# Tuning an antibody against a halobacterial DUF7344 protein

The target is a DUF7344 domain-containing protein from Halobacteria, possibly just one domain of it: MMTHSLDACLRLVADQHRRRIIHHLRHEATGATTFDDLVEQIHRRASDSKNGPPQDRDKLAIQFHHTHLPKLADYGVVEFEHTTGTVRYHPDEQVEAVLDSLPGEVSLPNP

The starting binder is an antibody Fv, a pair of heavy and light variable domains: VH: QITLKESGPTLVKPTQTLTLTCTVSGFSVTNTIIHWIRQPPGKALEWLGVIVGGDLQDYNAAFMSRLTITKDNSKNQVVLTMNNMDPVDTATYYCAYLIVEHRVLDYWGQGTLVTVSS VL: DIQMTQSPSSLSASVGDRVTITCKASQDIDYGLAWYQQKPGKAPKLLILDASSRHTGVPDRFSGSGYGTDFTFTISSLQPEDIATYFCQQGLSIPLTFGQGTKLEIK

Backbone model:
Amino acid sequence: MMTHSLDACLRLVADQHRRRIIHHLRHEATGATTFDDLVEQIHRRASDSKNGPPQDRDKLAIQFHHTHLPKLADYGVVEFEHTTGTVRYHPDEQVEAVLDSLPGEVSLPNP
Amino acid sequence: QITLKESGPTLVKPTQTLTLTCTVSGFSVTNTIIHWIRQPPGKALEWLGVIVGGDLQDYNAAFMSRLTITKDNSKNQVVLTMNNMDPVDTATYYCAYLIVEHRVLDYWGQGTLVTVSS
Amino acid sequence: DIQMTQSPSSLSASVGDRVTITCKASQDIDYGLAWYQQKPGKAPKLLILDASSRHTGVPDRFSGSGYGTDFTFTISSLQPEDIATYFCQQGLSIPLTFGQGTKLEIK
Repeated sequence: MMTHSLDACLRLVADQHRRRIIHHLRHEATGATTFDDLVEQIHRRASDSKNGPPQDRDKLAIQFHHTHLPKLADYGVVEFEHTTGTVRYHPDEQVEAVLDSLPGEVSLPNP
Repeated sequence: QITLKESGPTLVKPTQTLTLTCTVSGFSVTNTIIHWIRQPPGKALEWLGVIVGGDLQDYNAAFMSRLTITKDNSKNQVVLTMNNMDPVDTATYYCAYLIVEHRVLDYWGQGTLVTVSS
Repeated sequence: DIQMTQSPSSLSASVGDRVTITCKASQDIDYGLAWYQQKPGKAPKLLILDASSRHTGVPDRFSGSGYGTDFTFTISSLQPEDIATYFCQQGLSIPLTFGQGTKLEIK
């Protein structure tokens, strides 16, 4: 079992998209979803936000595929099965403790 | 909304142990990420460490052998302990709250000057 | 450790002047740079995050730019209340590190 430093954890969750991905997955009943559903759900919630312009869904998908899911997988909090498109959550005690120690929404900047 | 206040001794003798407290108001200490930073007179700020939750800490390697950061939930406080103080440790000590998104420090305490002298 | 080298160390300017301060990181930090204002006897105040984004309530005369290792902070029209020390901070990795500061005075 790989143990990550607190700095690695804080770096992992410093990106809003990675926080949103983890938030979505940890509240998913099965702990898994498809890549397409994940992108759609996060794009829908970002489009509902009044904190900035709507993001292009295709750009978000590229970021998820090339950057965010690989980083989450390297850390070990997700498993991405390319052949099925399944994204599976592997709860990490430190990551969840850090996310639970974040201030309320008013204190967090949004895109 | 969140406020932070450092307290502790202003004068410490060399070799003694410094204990500082950061009192958190507006939030529970269990829902905060608190950093300790110091600023020697006329010099750059130096990051000391961070505490998340009750048992997750990380420290600047330069200080980790003599530095401990803990939380006291009953007093809603974060506690800094630094052993074997030396005159070069004279500085203003701050506690600060982290905005995770950008790893920046938005809410700072007022700071407390600690002088280390015989 | 990522070293932050800031220049100049001090600066005198007149009200209305454009002021520019630079910060160089010893390695690539992408956009992970913040700028702070610190007035004498007070804690630092966050002005700029992500190299260029103004923090809430910060006047638009304050701006930042840069990517990678070279960053610039600008006050477009200096005001009397801008007398302070300004410094950068990298947020990529611990230890979080800071520039040594630029003391700004009005002549």

Antibody residues carry the prefix H: for heavy or L: for light, and target residues have none. Numbering runs sequentially along each chain.

The site is mostly helical and joins two stretches of the target. One offers hydrophobic Leu6, Leu10, Val13 and Ala14 among polar Asp7, Arg11, Gln16 and Arg19. The other supplies Gln94, Ala97, Val98, Asp100 and Ser101, followed by Leu102 and Pro103 in a loop.

Every structure and outcome here comes from a prediction model and its scoring, with nothing measured in the lab. Each variant is compared with the parent sequence, the best design up to that point.

## 1. H:p.Asp58His

With H:p.Asp58His in CDR-H2, the variant is far inferior by the score. The parent's aspartate rests against Leu6 and hydrogen-bonds to the backbone of Asp7. With histidine, the model cannot place the antibody reliably. A small carboxylate may suit this spot, since it readily accepts a backbone hydrogen bond. Aspartate stays.

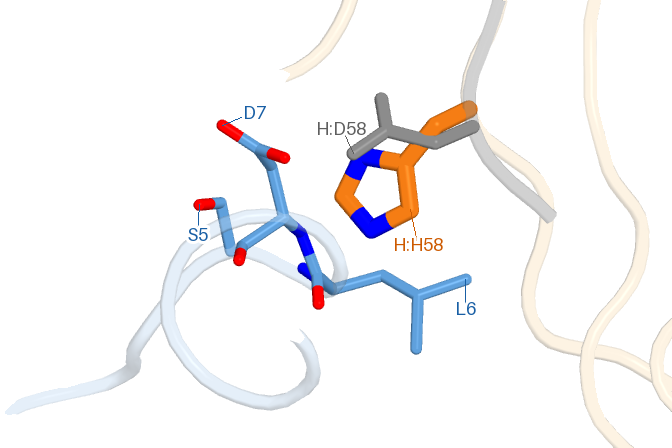
H:p.Asp58His is overlaid on the parent's pose, with the old side chain gray, the new one orange, and target Ser5, Leu6 and Asp7 blue. In every panel, a dashed line is a polar contact in that particular model; a bond that most other predictions lack is treated as absent in the text.

## 2. L:p.Ile94Leu

The calculation favors L:p.Ile94Leu, in CDR-L3. Both residues lie against target Asp7 and hydrogen-bond to it through their backbone. Leucine branches farther from the main chain and may fit more comfortably, though the unchanged contacts do not explain the gain. This variant becomes the parent sequence.

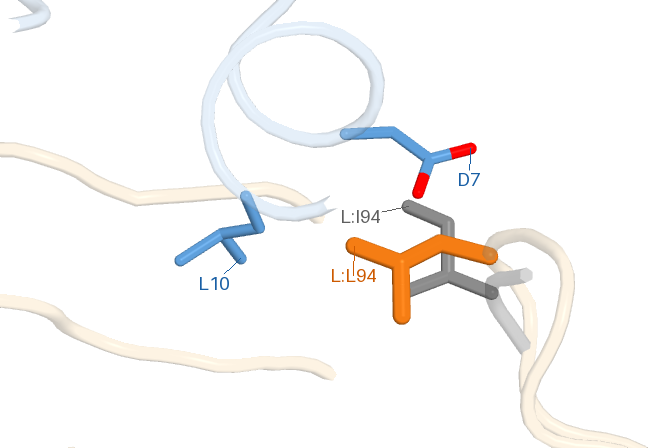
L:p.Ile94Leu appears beside target Asp7 and Leu10.

## 3. H:p.Glu101Trp and L:p.Leu94Phe

Together, H:p.Glu101Trp and L:p.Leu94Phe are disfavored. In CDR-H3, H:Glu101 forms a salt bridge with Arg19, touches Gln16 and hydrogen-bonds to its backbone. Tryptophan trades these for packing against Val13, Ala14 and Arg19. L:Phe94 keeps the Asp7 contacts and reaches Leu10, while H:Phe27 loses Pro103. The added packing may not repay the lost polar bonds, but neither edit is isolated. Both are dropped.

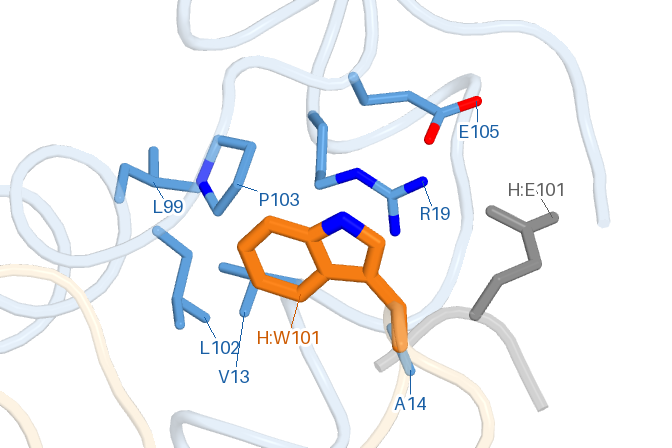
H:p.Glu101Trp is drawn among target residues including Val13, Ala14 and Arg19.

## 4. H:p.Glu101Tyr

On its own, H:p.Glu101Tyr is far inferior by the score, and no dependable complex emerges. Like tryptophan, tyrosine has no negative charge to offer Arg19, which suggests that the salt bridge matters. The parent sequence keeps glutamate.

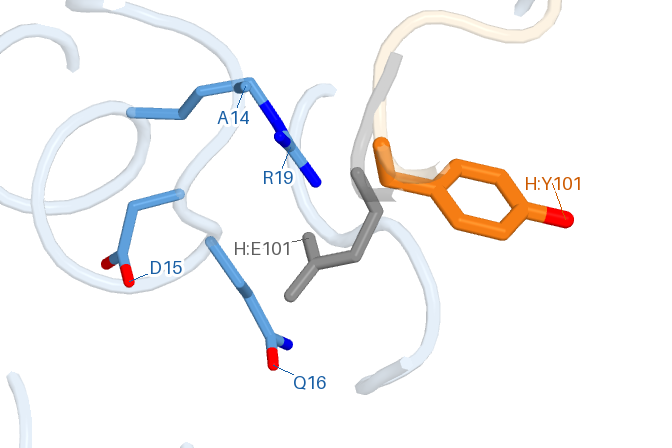
H:p.Glu101Tyr is shown with target Ala14, Asp15, Gln16 and Arg19.

## 5. H:p.Asp58Met

The edit H:p.Asp58Met is strongly disfavored, leaving the antibody's position uncertain. In the current parent, H:Asp58 touches Leu6 but lacks the hydrogen bond to Asp7, so that bond cannot be the whole explanation. Methionine looks like a natural partner for leucine, yet the position seems to prefer a short, acidic side chain. The edit is discarded.

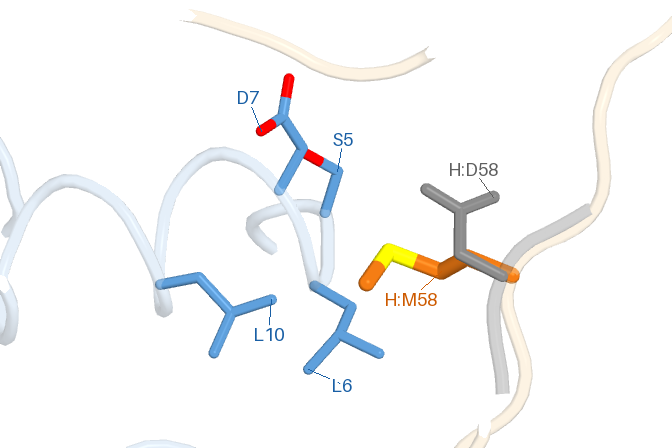
H:p.Asp58Met is laid onto the parent's pose near target Leu6, Asp7 and Leu10.

## 6. H:p.Val50Met

Also in CDR-H2, H:p.Val50Met gives a far inferior score. Valine only grazes target Leu6, and the methionine variant has no reliable docking arrangement. A longer side chain may crowd the interface or disturb the antibody's own packing. Valine remains.

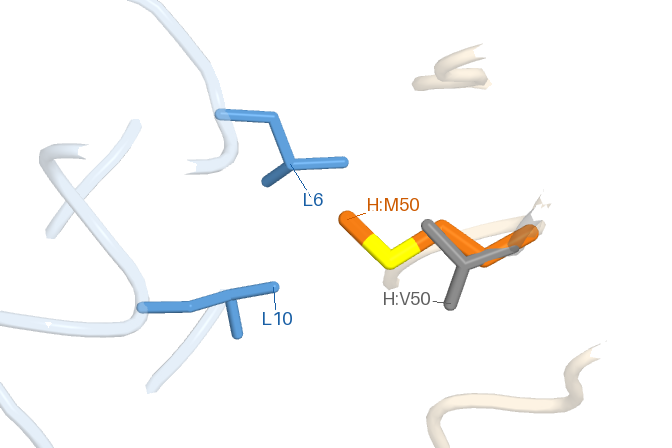
H:p.Val50Met is superimposed on the parent's pose beside target Leu6 and Leu10.

## 7. H:p.Phe27Tyr and H:p.Arg103Trp

The variant carrying H:p.Phe27Tyr and H:p.Arg103Trp is inferior by the score. In CDR-H1, tyrosine preserves phenylalanine's contact with target Pro103. In CDR-H3, H:Arg103 makes a salt bridge with Asp7 and touches Ala14, while sitting close to the similarly charged Arg11. Tryptophan lies against Asp7, Leu10 and Arg11 instead. Losing a polar bond to Asp7 may outweigh the relief from repulsion, although the other edit could contribute. Neither is kept.

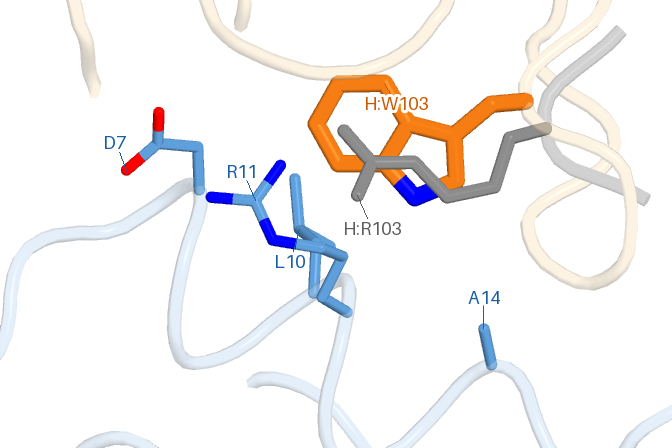
H:p.Arg103Trp appears with target Asp7, Leu10, Arg11 and Ala14.

## 8. H:p.Gly53Arg and L:p.Leu94Val

The calculation strongly disfavors H:p.Gly53Arg with L:p.Leu94Val. In the parent, H:Gly53 of CDR-H2 makes a backbone hydrogen bond to Ser101, and L:Leu94 makes one to Asp7. The variant's placement is too uncertain for reading contacts. Arginine may be too bulky for the glycine's space, but the shorter valine could also cost something. The parent sequence stands.

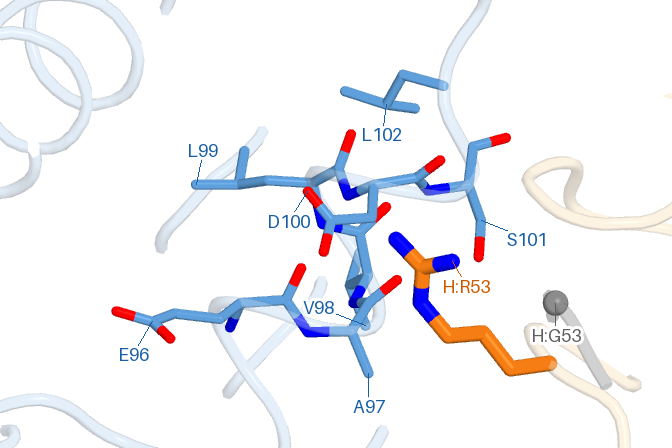
H:p.Gly53Arg is overlaid on the parent's pose alongside target Glu96 through Leu102.

## 9. H:p.Val100Pro and L:p.Leu92Tyr

Combining H:p.Val100Pro and L:p.Leu92Tyr is far inferior by the score, with no trustworthy complex. H:Val100 in CDR-H3 sits against hydrophobic Val13 and Leu102, whereas L:Leu92 in CDR-L3 merely brushes Asp7 and Arg11. Proline could distort its loop, or tyrosine could crowd its neighbors. The two effects cannot be separated, and both edits are dropped.

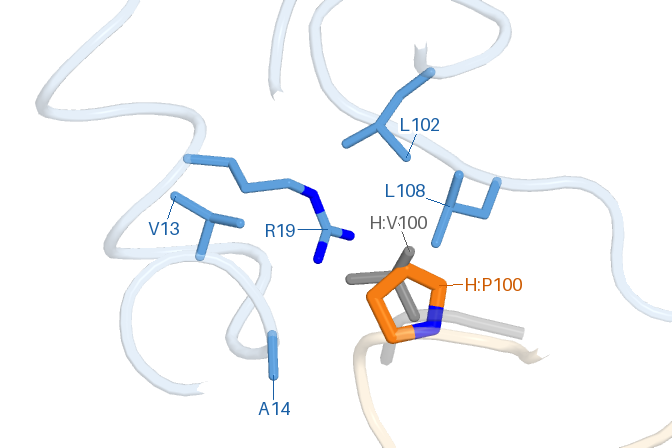
H:p.Val100Pro is drawn with target Val13, Ala14, Arg19, Leu102 and Leu108.

## 10. H:p.Gln57Lys and L:p.Gly32Arg

The pair H:p.Gln57Lys and L:p.Gly32Arg is superior by the score. In CDR-H2, lysine skims Leu6 just as glutamine does. In CDR-L1, neither glycine nor arginine touches the target consistently. Elsewhere, L:His55 gains a contact with Pro111 and H:Leu56 loses one with Leu6. Both edits add positive charge, which might act at longer range, but the contacts give no clear cause. Both enter the parent sequence.

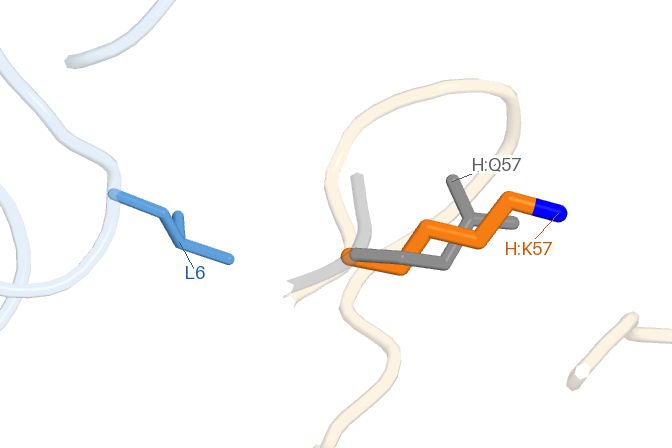
H:p.Gln57Lys is shown beside target Leu6.

## 11. L:p.His55Tyr

In CDR-L2, L:p.His55Tyr leaves the score about level. Histidine rests on Pro111, the last target residue, while tyrosine hardly reaches it. This contact therefore appears to contribute little. Histidine is retained.

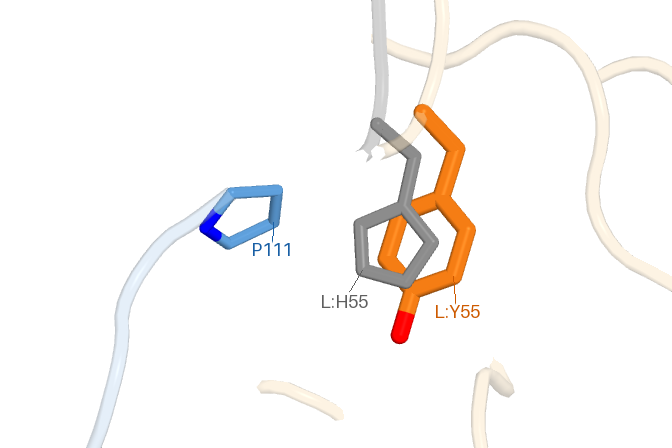
L:p.His55Tyr appears next to target Pro111.

## 12. H:p.Asn31Val and H:p.Arg103Tyr

The calculation is essentially indifferent to H:p.Asn31Val with H:p.Arg103Tyr. In CDR-H1, asparagine and valine both brush the stretch from Asp100 to Pro103. H:Tyr103 replaces the salt bridge with hydrogen bonds to Asp7's side chain and backbone, and leans on Leu10 and Arg11.

Nearby, H:Val100 gains packing with Leu10 and H:Glu101 with Arg19, but L:Arg32 approaches the like charge of Arg11 and L:His55 loses Pro111. Unlike tryptophan, tyrosine maintains polar bonds to Asp7, which may explain why it is tolerated in this pair. The parent sequence is unchanged.

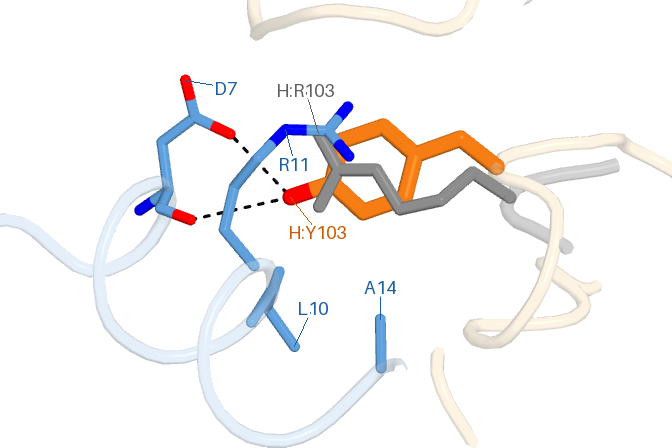
H:p.Arg103Tyr is drawn with target Asp7, Leu10, Arg11 and Ala14.

## 13. H:p.Val52Ile and H:p.Glu101Tyr

With H:p.Val52Ile and H:p.Glu101Tyr, the variant is heavily disfavored and cannot be positioned with confidence. In the parent, H:Val52 of CDR-H2 spans Leu6 and Val98, and H:Glu101 pairs with Arg19. The tyrosine edit is already very costly alone in variant 4, so this says little about isoleucine. Neither is carried forward.

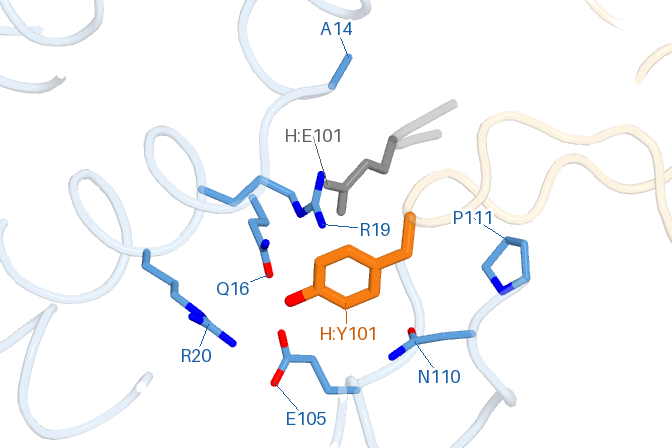
H:p.Glu101Tyr is laid onto the parent's pose among target residues including Ala14, Gln16 and Arg19.

## 14. H:p.Leu56Gln and H:p.Asp58Gly

Two CDR-H2 edits, H:p.Leu56Gln and H:p.Asp58Gly, make a variant far inferior by the score. The parent's H:Leu56 lies against Gln94, and H:Asp58 now only grazes Leu6. After the edits, the model finds no convincing arrangement. Glutamine may pack less well and glycine may loosen the backbone. Every variant lacking this aspartate fares badly, though its slight contact does not explain why. Both edits are set aside.

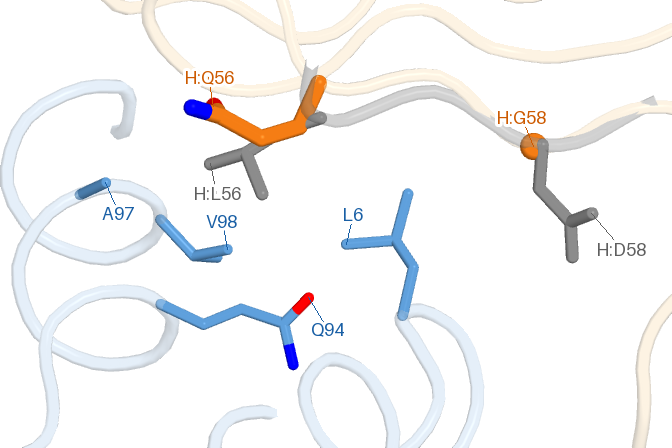
H:p.Leu56Gln and H:p.Asp58Gly are overlaid on the parent's pose with target Leu6, Gln94, Ala97 and Val98.

## 15. H:p.Tyr97Arg and H:p.Leu98Phe

At the base of CDR-H3, H:p.Tyr97Arg and H:p.Leu98Phe are strongly favored by the calculation. H:Tyr97 touches target Pro103, but arginine has no consistent target contact, and neither does the leucine or phenylalanine next to it. H:Phe27 also leaves Pro103, while H:His102 and L:His55 leave Pro111.

These losses do not explain the gain. The pair may support the loop's shape from within the antibody, and neither edit can be credited alone. Both are kept.

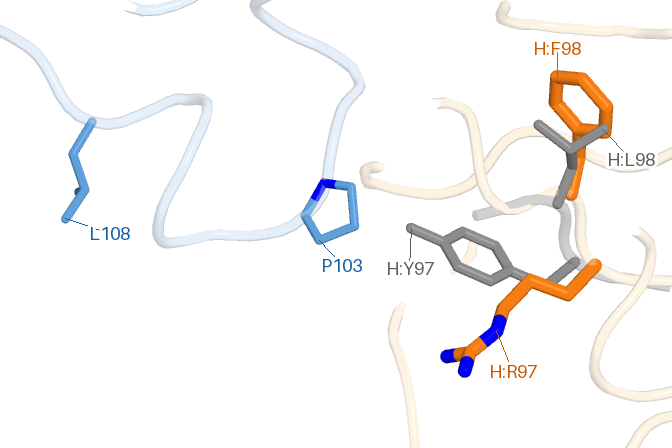
H:p.Tyr97Arg and H:p.Leu98Phe appear with target Pro103 and Leu108.

## The resulting design

Variant 15 is the best overall, far superior to the start by the score, and its predicted interface is confident. It carries H:p.Gln57Lys, H:p.Tyr97Arg, H:p.Leu98Phe, L:p.Gly32Arg and L:p.Ile94Leu.

Its sequence is: VH: QITLKESGPTLVKPTQTLTLTCTVSGFSVTNTIIHWIRQPPGKALEWLGVIVGGDLKDYNAAFMSRLTITKDNSKNQVVLTMNNMDPVDTATYYCARFIVEHRVLDYWGQGTLVTVSS VL: DIQMTQSPSSLSASVGDRVTITCKASQDIDYRLAWYQQKPGKAPKLLILDASSRHTGVPDRFSGSGYGTDFTFTISSLQPEDIATYFCQQGLSLPLTFGQGTKLEIK

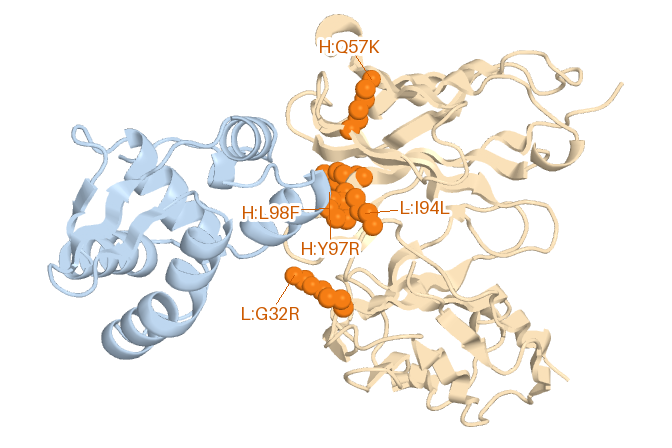
The final complex shows the target in pale blue and the antibody in pale orange, with side chains that differ from the start as orange spheres.

## What this target wants

The predictions favor aliphatic side chains across the site: H:Val52 on Leu6 and Val98, H:Leu56 on Gln94 and Ala97, and H:Ile33 and H:Val100 on Leu102. Backbone hydrogen bonds link H:Thr32 to Ser101 and L:Leu94 to Asp7, with leucine preferred over isoleucine at the latter position.

They also favor partners for the target's charges. Arg19 is best served by acidic H:Glu101. Asp7 pairs with H:Arg103, where a hydrogen-bonding tyrosine also appears tolerable. H:Lys57 with L:Arg32, and especially H:Arg97 with H:Phe98, are favored as pairs despite little direct contact, while packing on Pro103 and Pro111 looks dispensable.

For predicted binding, avoid aromatic replacements for H:Glu101, removal of H:Asp58 and methionine in place of H:Val50. Bulk at H:Gly53, proline at H:Val100 and tryptophan at H:Arg103 also look risky, although that evidence comes only from paired edits.